Designing a nanobody against a Paenibacillaceae oxidoreductase

The target is a pyridine nucleotide-disulphide oxidoreductase from Paenibacillaceae, or possibly one domain of it. The site spans loops bearing R36, D60, H83, V84 and H100, strands bearing S11, S62 and T64, and helical residues R104, S107, L108 and N111, is how the chain below is addressed.

Target sequence: MRFKDKTIIISGGGNSAVDWANELEPLAHQVYLTYRKDTLSGHEAQVKQLMNSSVKCFLDTSITRLIASADHEKIERVELTNHVTGEVQELYIDEVIINHGYERDRSLLENSKVKLELSEDRFIGSSH

Starting nanobody: EVQLVESGGGLVQAGGSLRLSCVASGITISDDIMAWYRQPPGNERDWVATIEGSKTYYADSVKGRFTVSRDNAKNTLYLQMNSLEPEDTATYYCWDIDNYIWGQGTLVTVSS

The two are predicted to dock like this:
């Protein structure tokens, strides 16, 4: 329900991130996945499922900024940077799922100057 | 507790060289993907260089002039900057991509 018809970006490349991407793919409008390395580290069958799906994967890539909406109620865009080519792009998103751990998630928020609370579910929400 | 601290910035004339250091404390960076970014005055942060294991990658604007390296024994990342130009003027930040930690930055000013 929360993710139905939403544009979602997932940061991570292990089993948890791959499972999220595969689970959300049939429900969401668009699923993006970004991972800092050039190879996903999840189980082979699930990675194969992901690579054959509509999920768009950005390897060698990390979220470098979170950009709040004009009213500061939510994160509306993310900046992605490829660490090998330097390619930069911005994506409009509804939900950001980061599975890095609490300390890492807080650092991203602080560096992006976004005043949002981290969820104990490890979602960086657009509200509240 | 966990920090990256950059140093080695300063004022240098065009054509000169500087070596930036980024010392990590509270974490070990030897196995991490590390990067240098820079923020020119009034602009967004730009990617400069990345080191992953033995592999290094560079932005086209610095390729051939800058070298990223690290000393795992000192838990330190380096950026050797040669043939500096005024457009290299920026605050330089190191970034631990694995842990999502940025340093506070060190200012490099390149004068004509």
């Amino acid at each position: 329900m929360r993710f139905k018809d939403k544009t979602i970006i997932i940061s991570g490349g292990g089993n948890s991130a791959v499972d999220w991407a595969n689970e959300l793919e049939p429900l969401a409008h668009q699923v993006y996945l970004t991972y800092r390395k050039d190879t996903l580290s999840g189980h082979e069958a699930q990675v194969k499922q992901l690579m054959n799906s509509s999920v768009k994967c950005f390897l060698d890539t990390s979220i470098t900024r979170l950009i709040a909406s004009a009213d500061h109620e939510k994160i509306e865009r993310v900046e992605l940077t490829n660490h090998v080519t330097g390619e930069v792009q911005e994506l409009y998103i509804d939900e950001v799922i980061i599975n890095h751990g609490y300390e890492r998630d807080r650092s991203l928020l602080e560096n992006s100057k976004v005043k949002l609370e981290l969820s104990e579910d490890r979602f960086i929400g657009s509200s509240h | 507790e966990v920090q990256l601290v950059e140093s080695g910035g300063g004022l240098v004339q065009a054509g000169g060289s500087l070596r930036l250091s980024c010392v990590a404390s509270g974490i070990t960076i030897s196995d991490d993907i590390m990067a240098w970014y820079r923020q020119p005055p009034g602009n967004e942060r730009d990617w400069v260089a990345t080191i992953e294991g033995s592999k290094t990658y560079y932005a086209d604007s610095v390729k051939g002039r800058f070298t990223v390296s690290r000393d795992n024994a000192k838990n330190t990342l380096y950026l050797q900057m040669n043939s500096l130009e005024p457009e290299d003027t920026a605050t330089y930040y190191c970034w631990d991509i694995d842990n999502y930690i940025w340093g506070q930055g060190t200012l490099v000013t390149v004068s004509s």

All structures and outcomes here come from computer prediction, and none has been confirmed by experiment. Numbering runs sequentially along each chain, without an antibody scheme. Mutations are always in the nanobody, and each variant is compared with the template, the best design so far.

1. What do W95->H and I101->Q do in CDR3? Result: The variant is a better predicted binder and becomes the template. H95 gives up the tryptophan's packing on target S62 and T64, while Q101 hydrogen-bonds to target S107, which isoleucine only grazed. Nanobody Y100 also trades a hydrogen bond with the target's I63 backbone for one with S11. An amide plausibly suits the serine, but either mutation could be responsible.

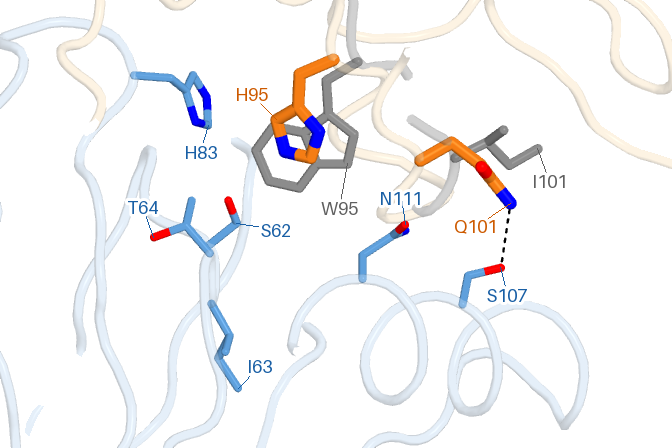
W95->H and I101->Q near target S62, T64 and S107, with old side chains gray, new ones orange and target residues blue. These views use one predicted model apiece and draw its polar contacts as dashes; the description keeps to bonds found in a majority of the models.

2. What follows from I97->V and Y100->F in CDR3? Result: The pair is expected to enhance affinity, and both mutations enter the template. V97 stays against target R36 but leaves H83. Lacking a hydroxyl, F100 loses the bond to target S11, yet packs on R104 as well as H100 and L108. Nanobody W47 gains a hydrogen bond to the target's H83 backbone. A plain ring may fit this patch more comfortably.

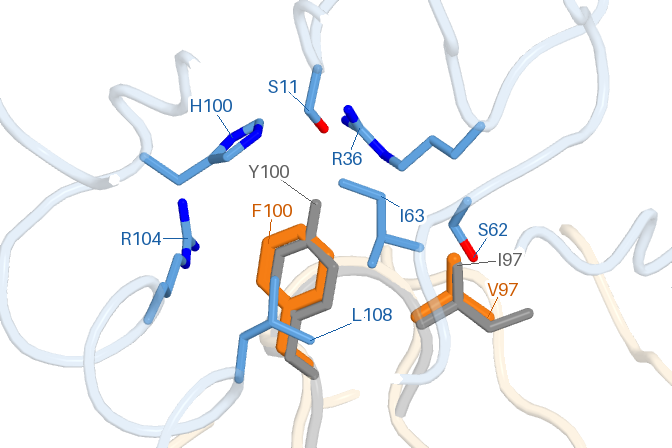
Y100->F and I97->V among target S11, R36, H100, R104 and L108.

3. How do V97->S and N99->D in CDR3 fare? Result: This is a much poorer predicted binder. S97 still meets target R36, but D99 loses the asparagine's hydrogen bond and packing with target R104, despite its complementary charge. Neighbouring F100 also loses its R104 contact and its backbone bond to target N111, suggesting a disturbed loop.

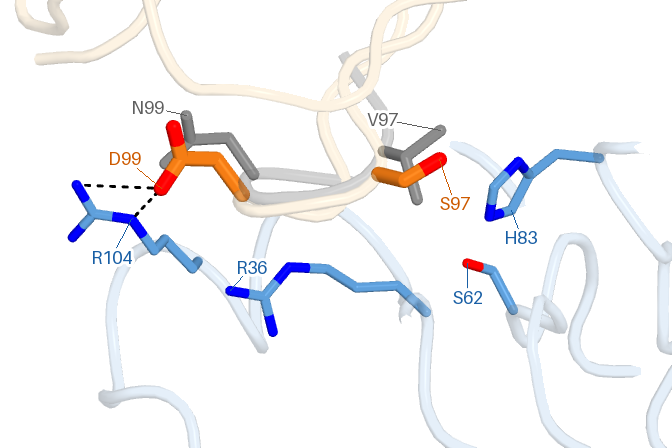
V97->S and N99->D with target R36 and R104.

4. What about T50->S and Y57->V in CDR2? Result: These mutations are expected to reduce affinity. S50 keeps its packing and backbone hydrogen bond with target H83, and V57 still rests on target V84. Nanobody E52 even escapes the like charge of target D60. The contacts do not explain the loss, though smaller side chains may cover less surface.

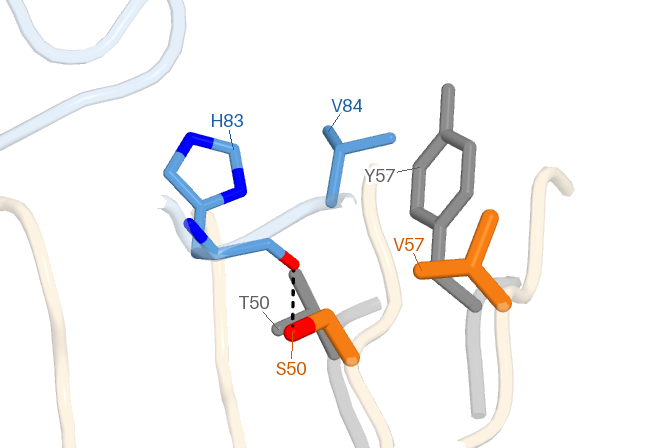
Y57->V and T50->S beside target H83 and V84.

5. What happens with Y57->T in CDR2 and V97->A in CDR3? Result: Predicted affinity falls steeply. T57 only brushes target V84, and A97 scarcely reaches target R36. Both replacements are probably too small to supply the packing of the originals.

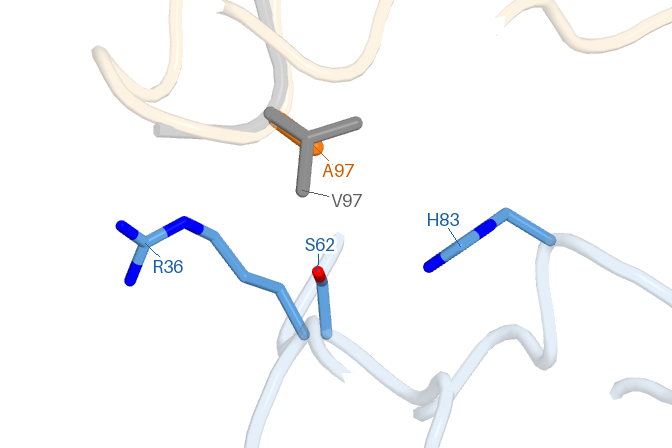
V97->A near target R36, S62 and H83.

6. How does Y57->G combine with N99->R? Result: The variant is a far poorer predicted binder, with no reliable binding position. Glycine removes the ring that lay on target V84, and arginine brings positive charge to the position that bonded to target R104. Either could be the cause.

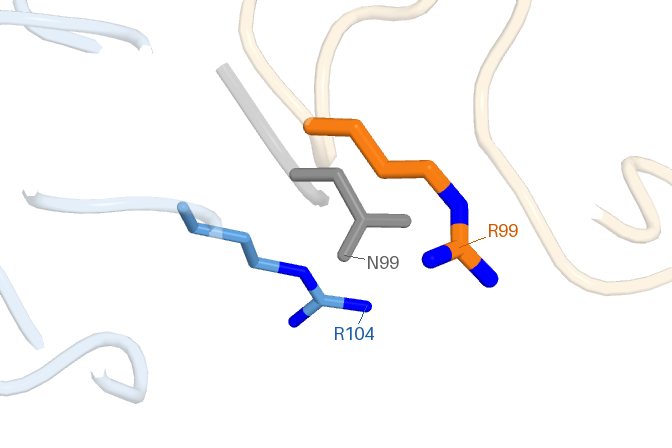
N99->R and target R104.

7. What is the effect of Y57->F with N99->V? Result: Affinity is expected to drop. F57 still packs on target V84, while V99 touches target R104 but has no side-chain group to hydrogen-bond with it. Nanobody F100 loses its packing on target H100 and R104. New contacts, including a salt bridge from framework E44 to target R65, apparently do not compensate.

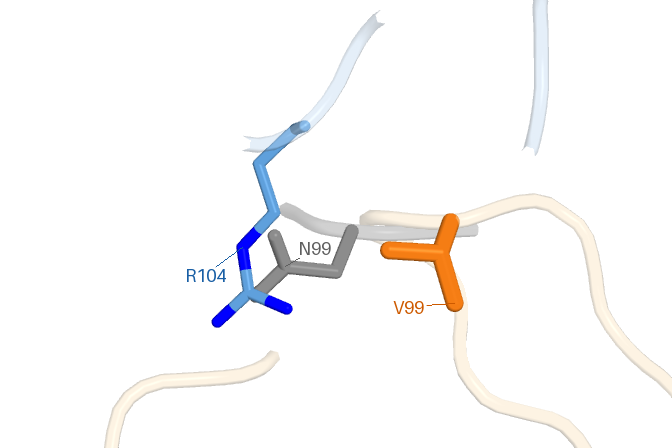
N99->V beside target R104.

8. What do I33->Q in CDR1 and D98->F in CDR3 bring? Result: They give a much poorer predicted binder, which docks differently. In the template, both positions pack on target R36, and D98 forms a salt bridge with it. Now Q33 lies on target L91 and Y92, and F98 on K56 and F58. Losing the hold on R36 may be what displaces the nanobody.

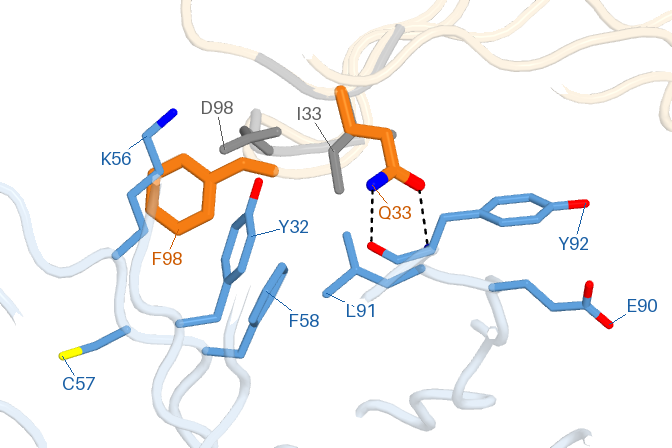
I33->Q and D98->F near target K56, F58, L91 and Y92, with the old binder laid onto the new pose.

9. Where do D98->K and F100->G lead? Result: Expected affinity is greatly reduced, and no dependable complex emerges. Lysine puts a like charge where aspartate paired with target R36. Glycine removes the ring from target H100, R104 and L108, so the two effects cannot be separated.

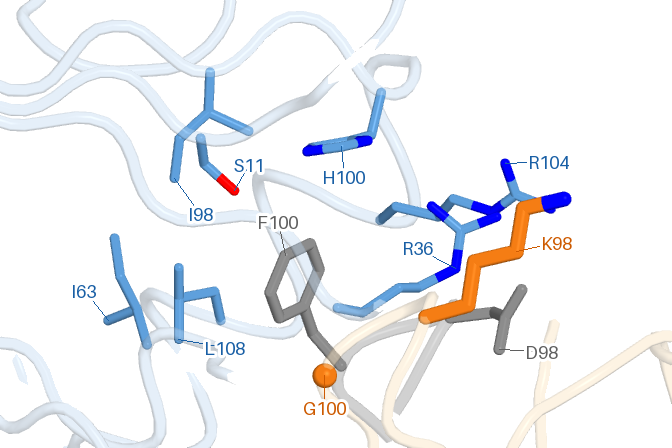
F100->G and D98->K near target R36, H100, R104 and L108, with the variant laid onto the earlier design's pose.

10. What if H95->W and F100->Y restore the starting residues there? Result: The variant is a far poorer predicted binder. W95 packs on target T64, which histidine hardly touches. Y100 bonds to target S11 but does not pack on R104, and nanobody W47 loses its bond to the target's H83 backbone. The added contacts apparently do not make up for this, though neither reversal is tested alone.

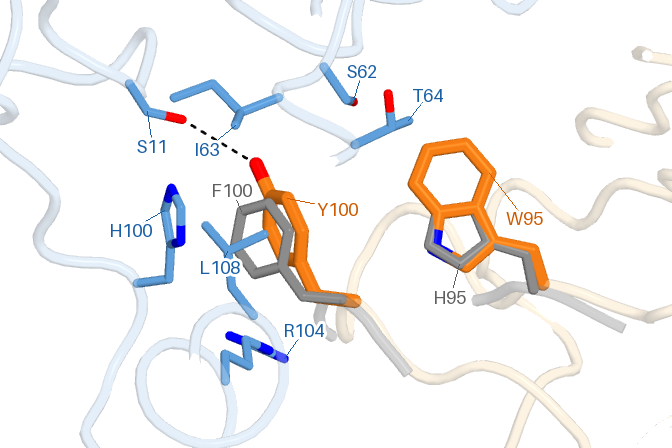
F100->Y and H95->W near target S11, T64, H100 and R104.

11. How do D98->E and Q101->L in CDR3 compare? Result: The pair is expected to reduce affinity. E98 preserves the salt bridge to target R36, but nanobody V97 moves from R36 to target H83. L101 cannot form glutamine's hydrogen bond to target S107. That lost bond or the longer acid may be to blame.

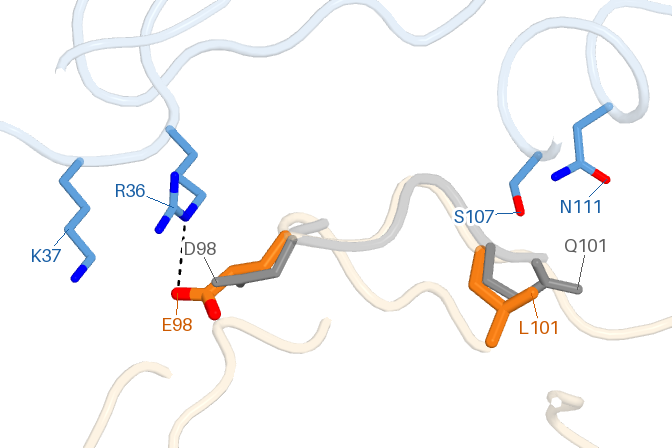
D98->E and Q101->L with target R36, S107 and N111.

12. What comes of V97->L and F100->L? Result: Predicted binding weakens, and the nanobody shifts. L97 reaches target S62 and H83 in addition to R36. L100 packs on target I98 and H100, leaving R104 and L108. Nanobody Q101 and W102 lose target S107 and N111, respectively, so this end of CDR3 seems to slip off the helical residues.

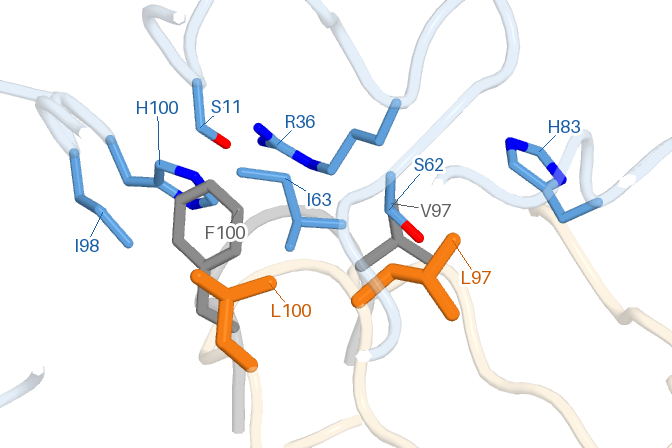
F100->L and V97->L among target R36, S62, H83, I98 and H100.

13. And Y57->K together with F100->L? Result: This is a much poorer predicted binder that finds no convincing placement. The rings that packed on target V84 and on H100, R104 and L108 are both gone. L100 still allowed docking in variant 12, which casts suspicion on a charged lysine beside the nonpolar V84.

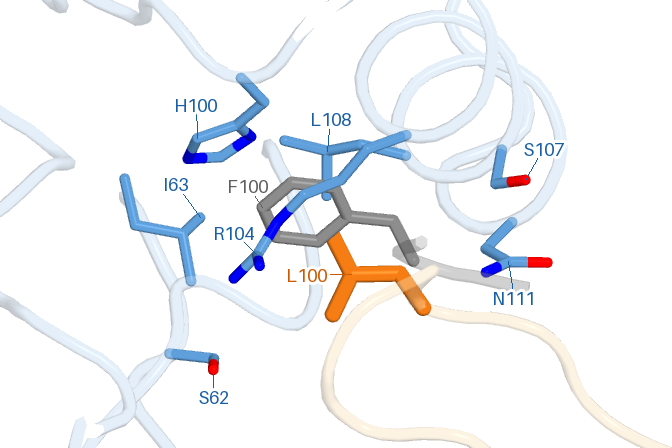
F100->L with target H100, R104 and L108.

14. What does Y57->F do alongside F100->A? Result: Expected affinity declines. F57 maintains the packing on target V84. A100 keeps contact with target R104 and the backbone bond to N111, but no longer packs on H100 or L108. The missing bulk is a likely cost, although the lost tyrosine hydroxyl may contribute.

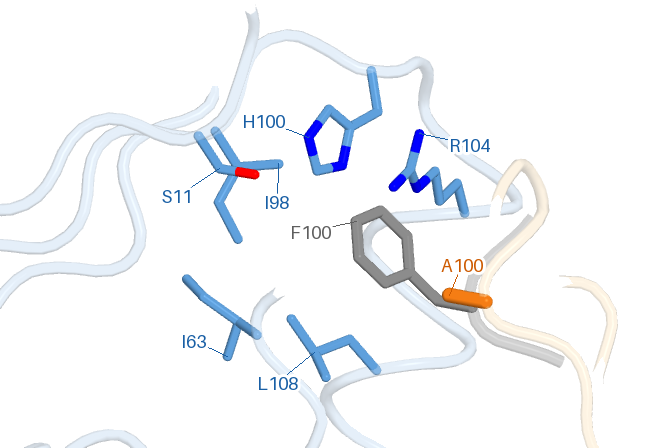
F100->A near target H100, R104 and L108.

15. How does the interface respond to V97->A and N99->G? Result: The mutations are expected to reduce affinity sharply. A97 makes only glancing contact with target R36, and G99 has no side chain to bond to target R104. Framework W47 loses its hydrogen bond to target H83, and W102 its packing on target N111, suggesting a wider loosening.

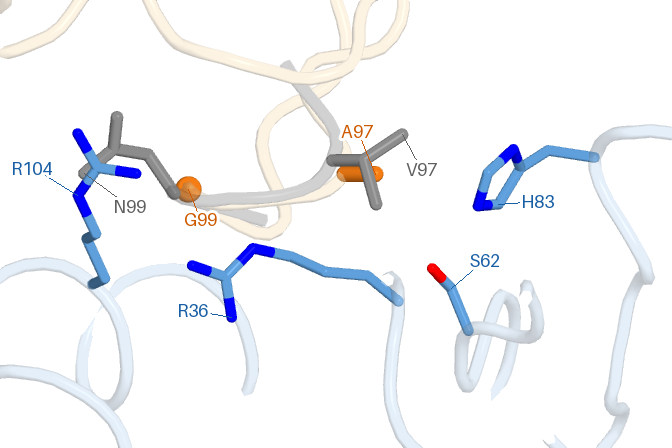
V97->A and N99->G with target R36 and R104.

16. What about T50->I in CDR2 with D98->S in CDR3? Result: Predicted binding is far weaker, and the docking is uncertain. Isoleucine lacks the hydroxyl that presumably bonds to the target's H83 backbone, and serine lacks the charge that pairs with target R36.

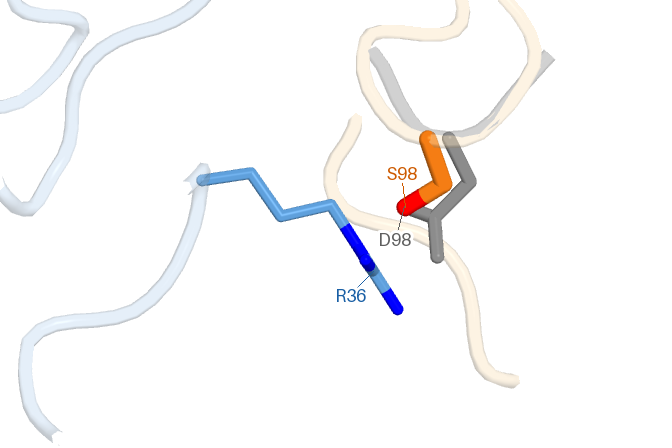
D98->S and target R36, with the variant laid onto the earlier design's pose.

17. What happens with Y57->R and F100->M? Result: The variant is a much poorer predicted binder. R57 still packs on target V84. M100 contacts target I63, H100 and L108 in place of the ring's H100, R104 and L108, and makes backbone bonds to S107 and N111. These contacts hardly explain so large a loss, though charge beside V84 may again be unfavorable.

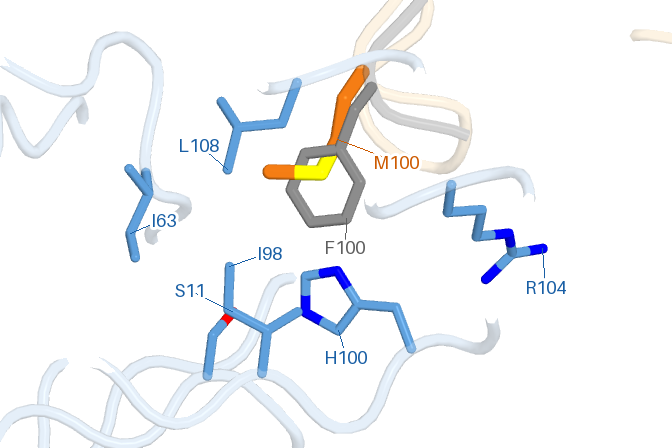
F100->M among target I63, H100, R104 and L108.

The best design is variant 2, carrying W95->H, I97->V, Y100->F and I101->Q. It is a far better predicted binder than the start, with a confidently modelled interface.

Final nanobody: EVQLVESGGGLVQAGGSLRLSCVASGITISDDIMAWYRQPPGNERDWVATIEGSKTYYADSVKGRFTVSRDNAKNTLYLQMNSLEPEDTATYYCHDVDNFQWGQGTLVTVSS

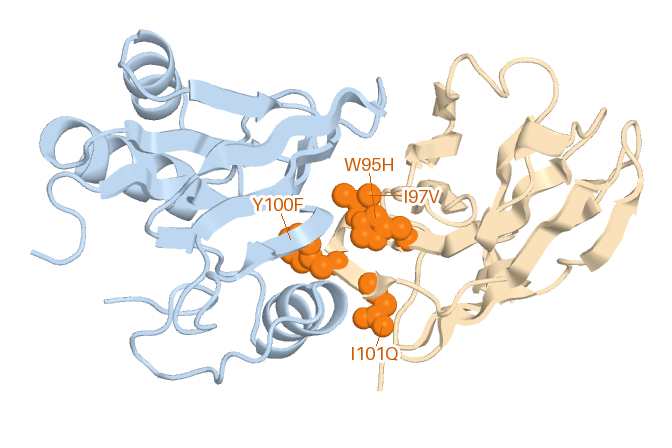
The whole final complex, with the target pale blue, the nanobody pale orange and side chains that differ from the start as orange spheres.

Because every variant pairs two mutations, preferences at single positions are inferences. Around target R36, the predictions favor aspartate at nanobody position 98, supported by nonpolar I33 and V97. On the helical side, they favor N99 hydrogen-bonding to target R104, Q101 bonding to target S107, and phenylalanine at 100 against target H100, R104 and L108, with framework W102 on target N111. The target's H83 and V84 loop is held by nanobody W47, the hydroxyl-bearing T50 and the ring of Y57. Histidine at 95 appears preferable to tryptophan despite touching little.

The predictions disfavor shrinking nanobody positions 57, 97 or 100, placing positive charge at 57, 98 or 99, and giving up the acid at 98 or the amides at 99 and 101. Extra contacts alone do not ensure a better predicted binder.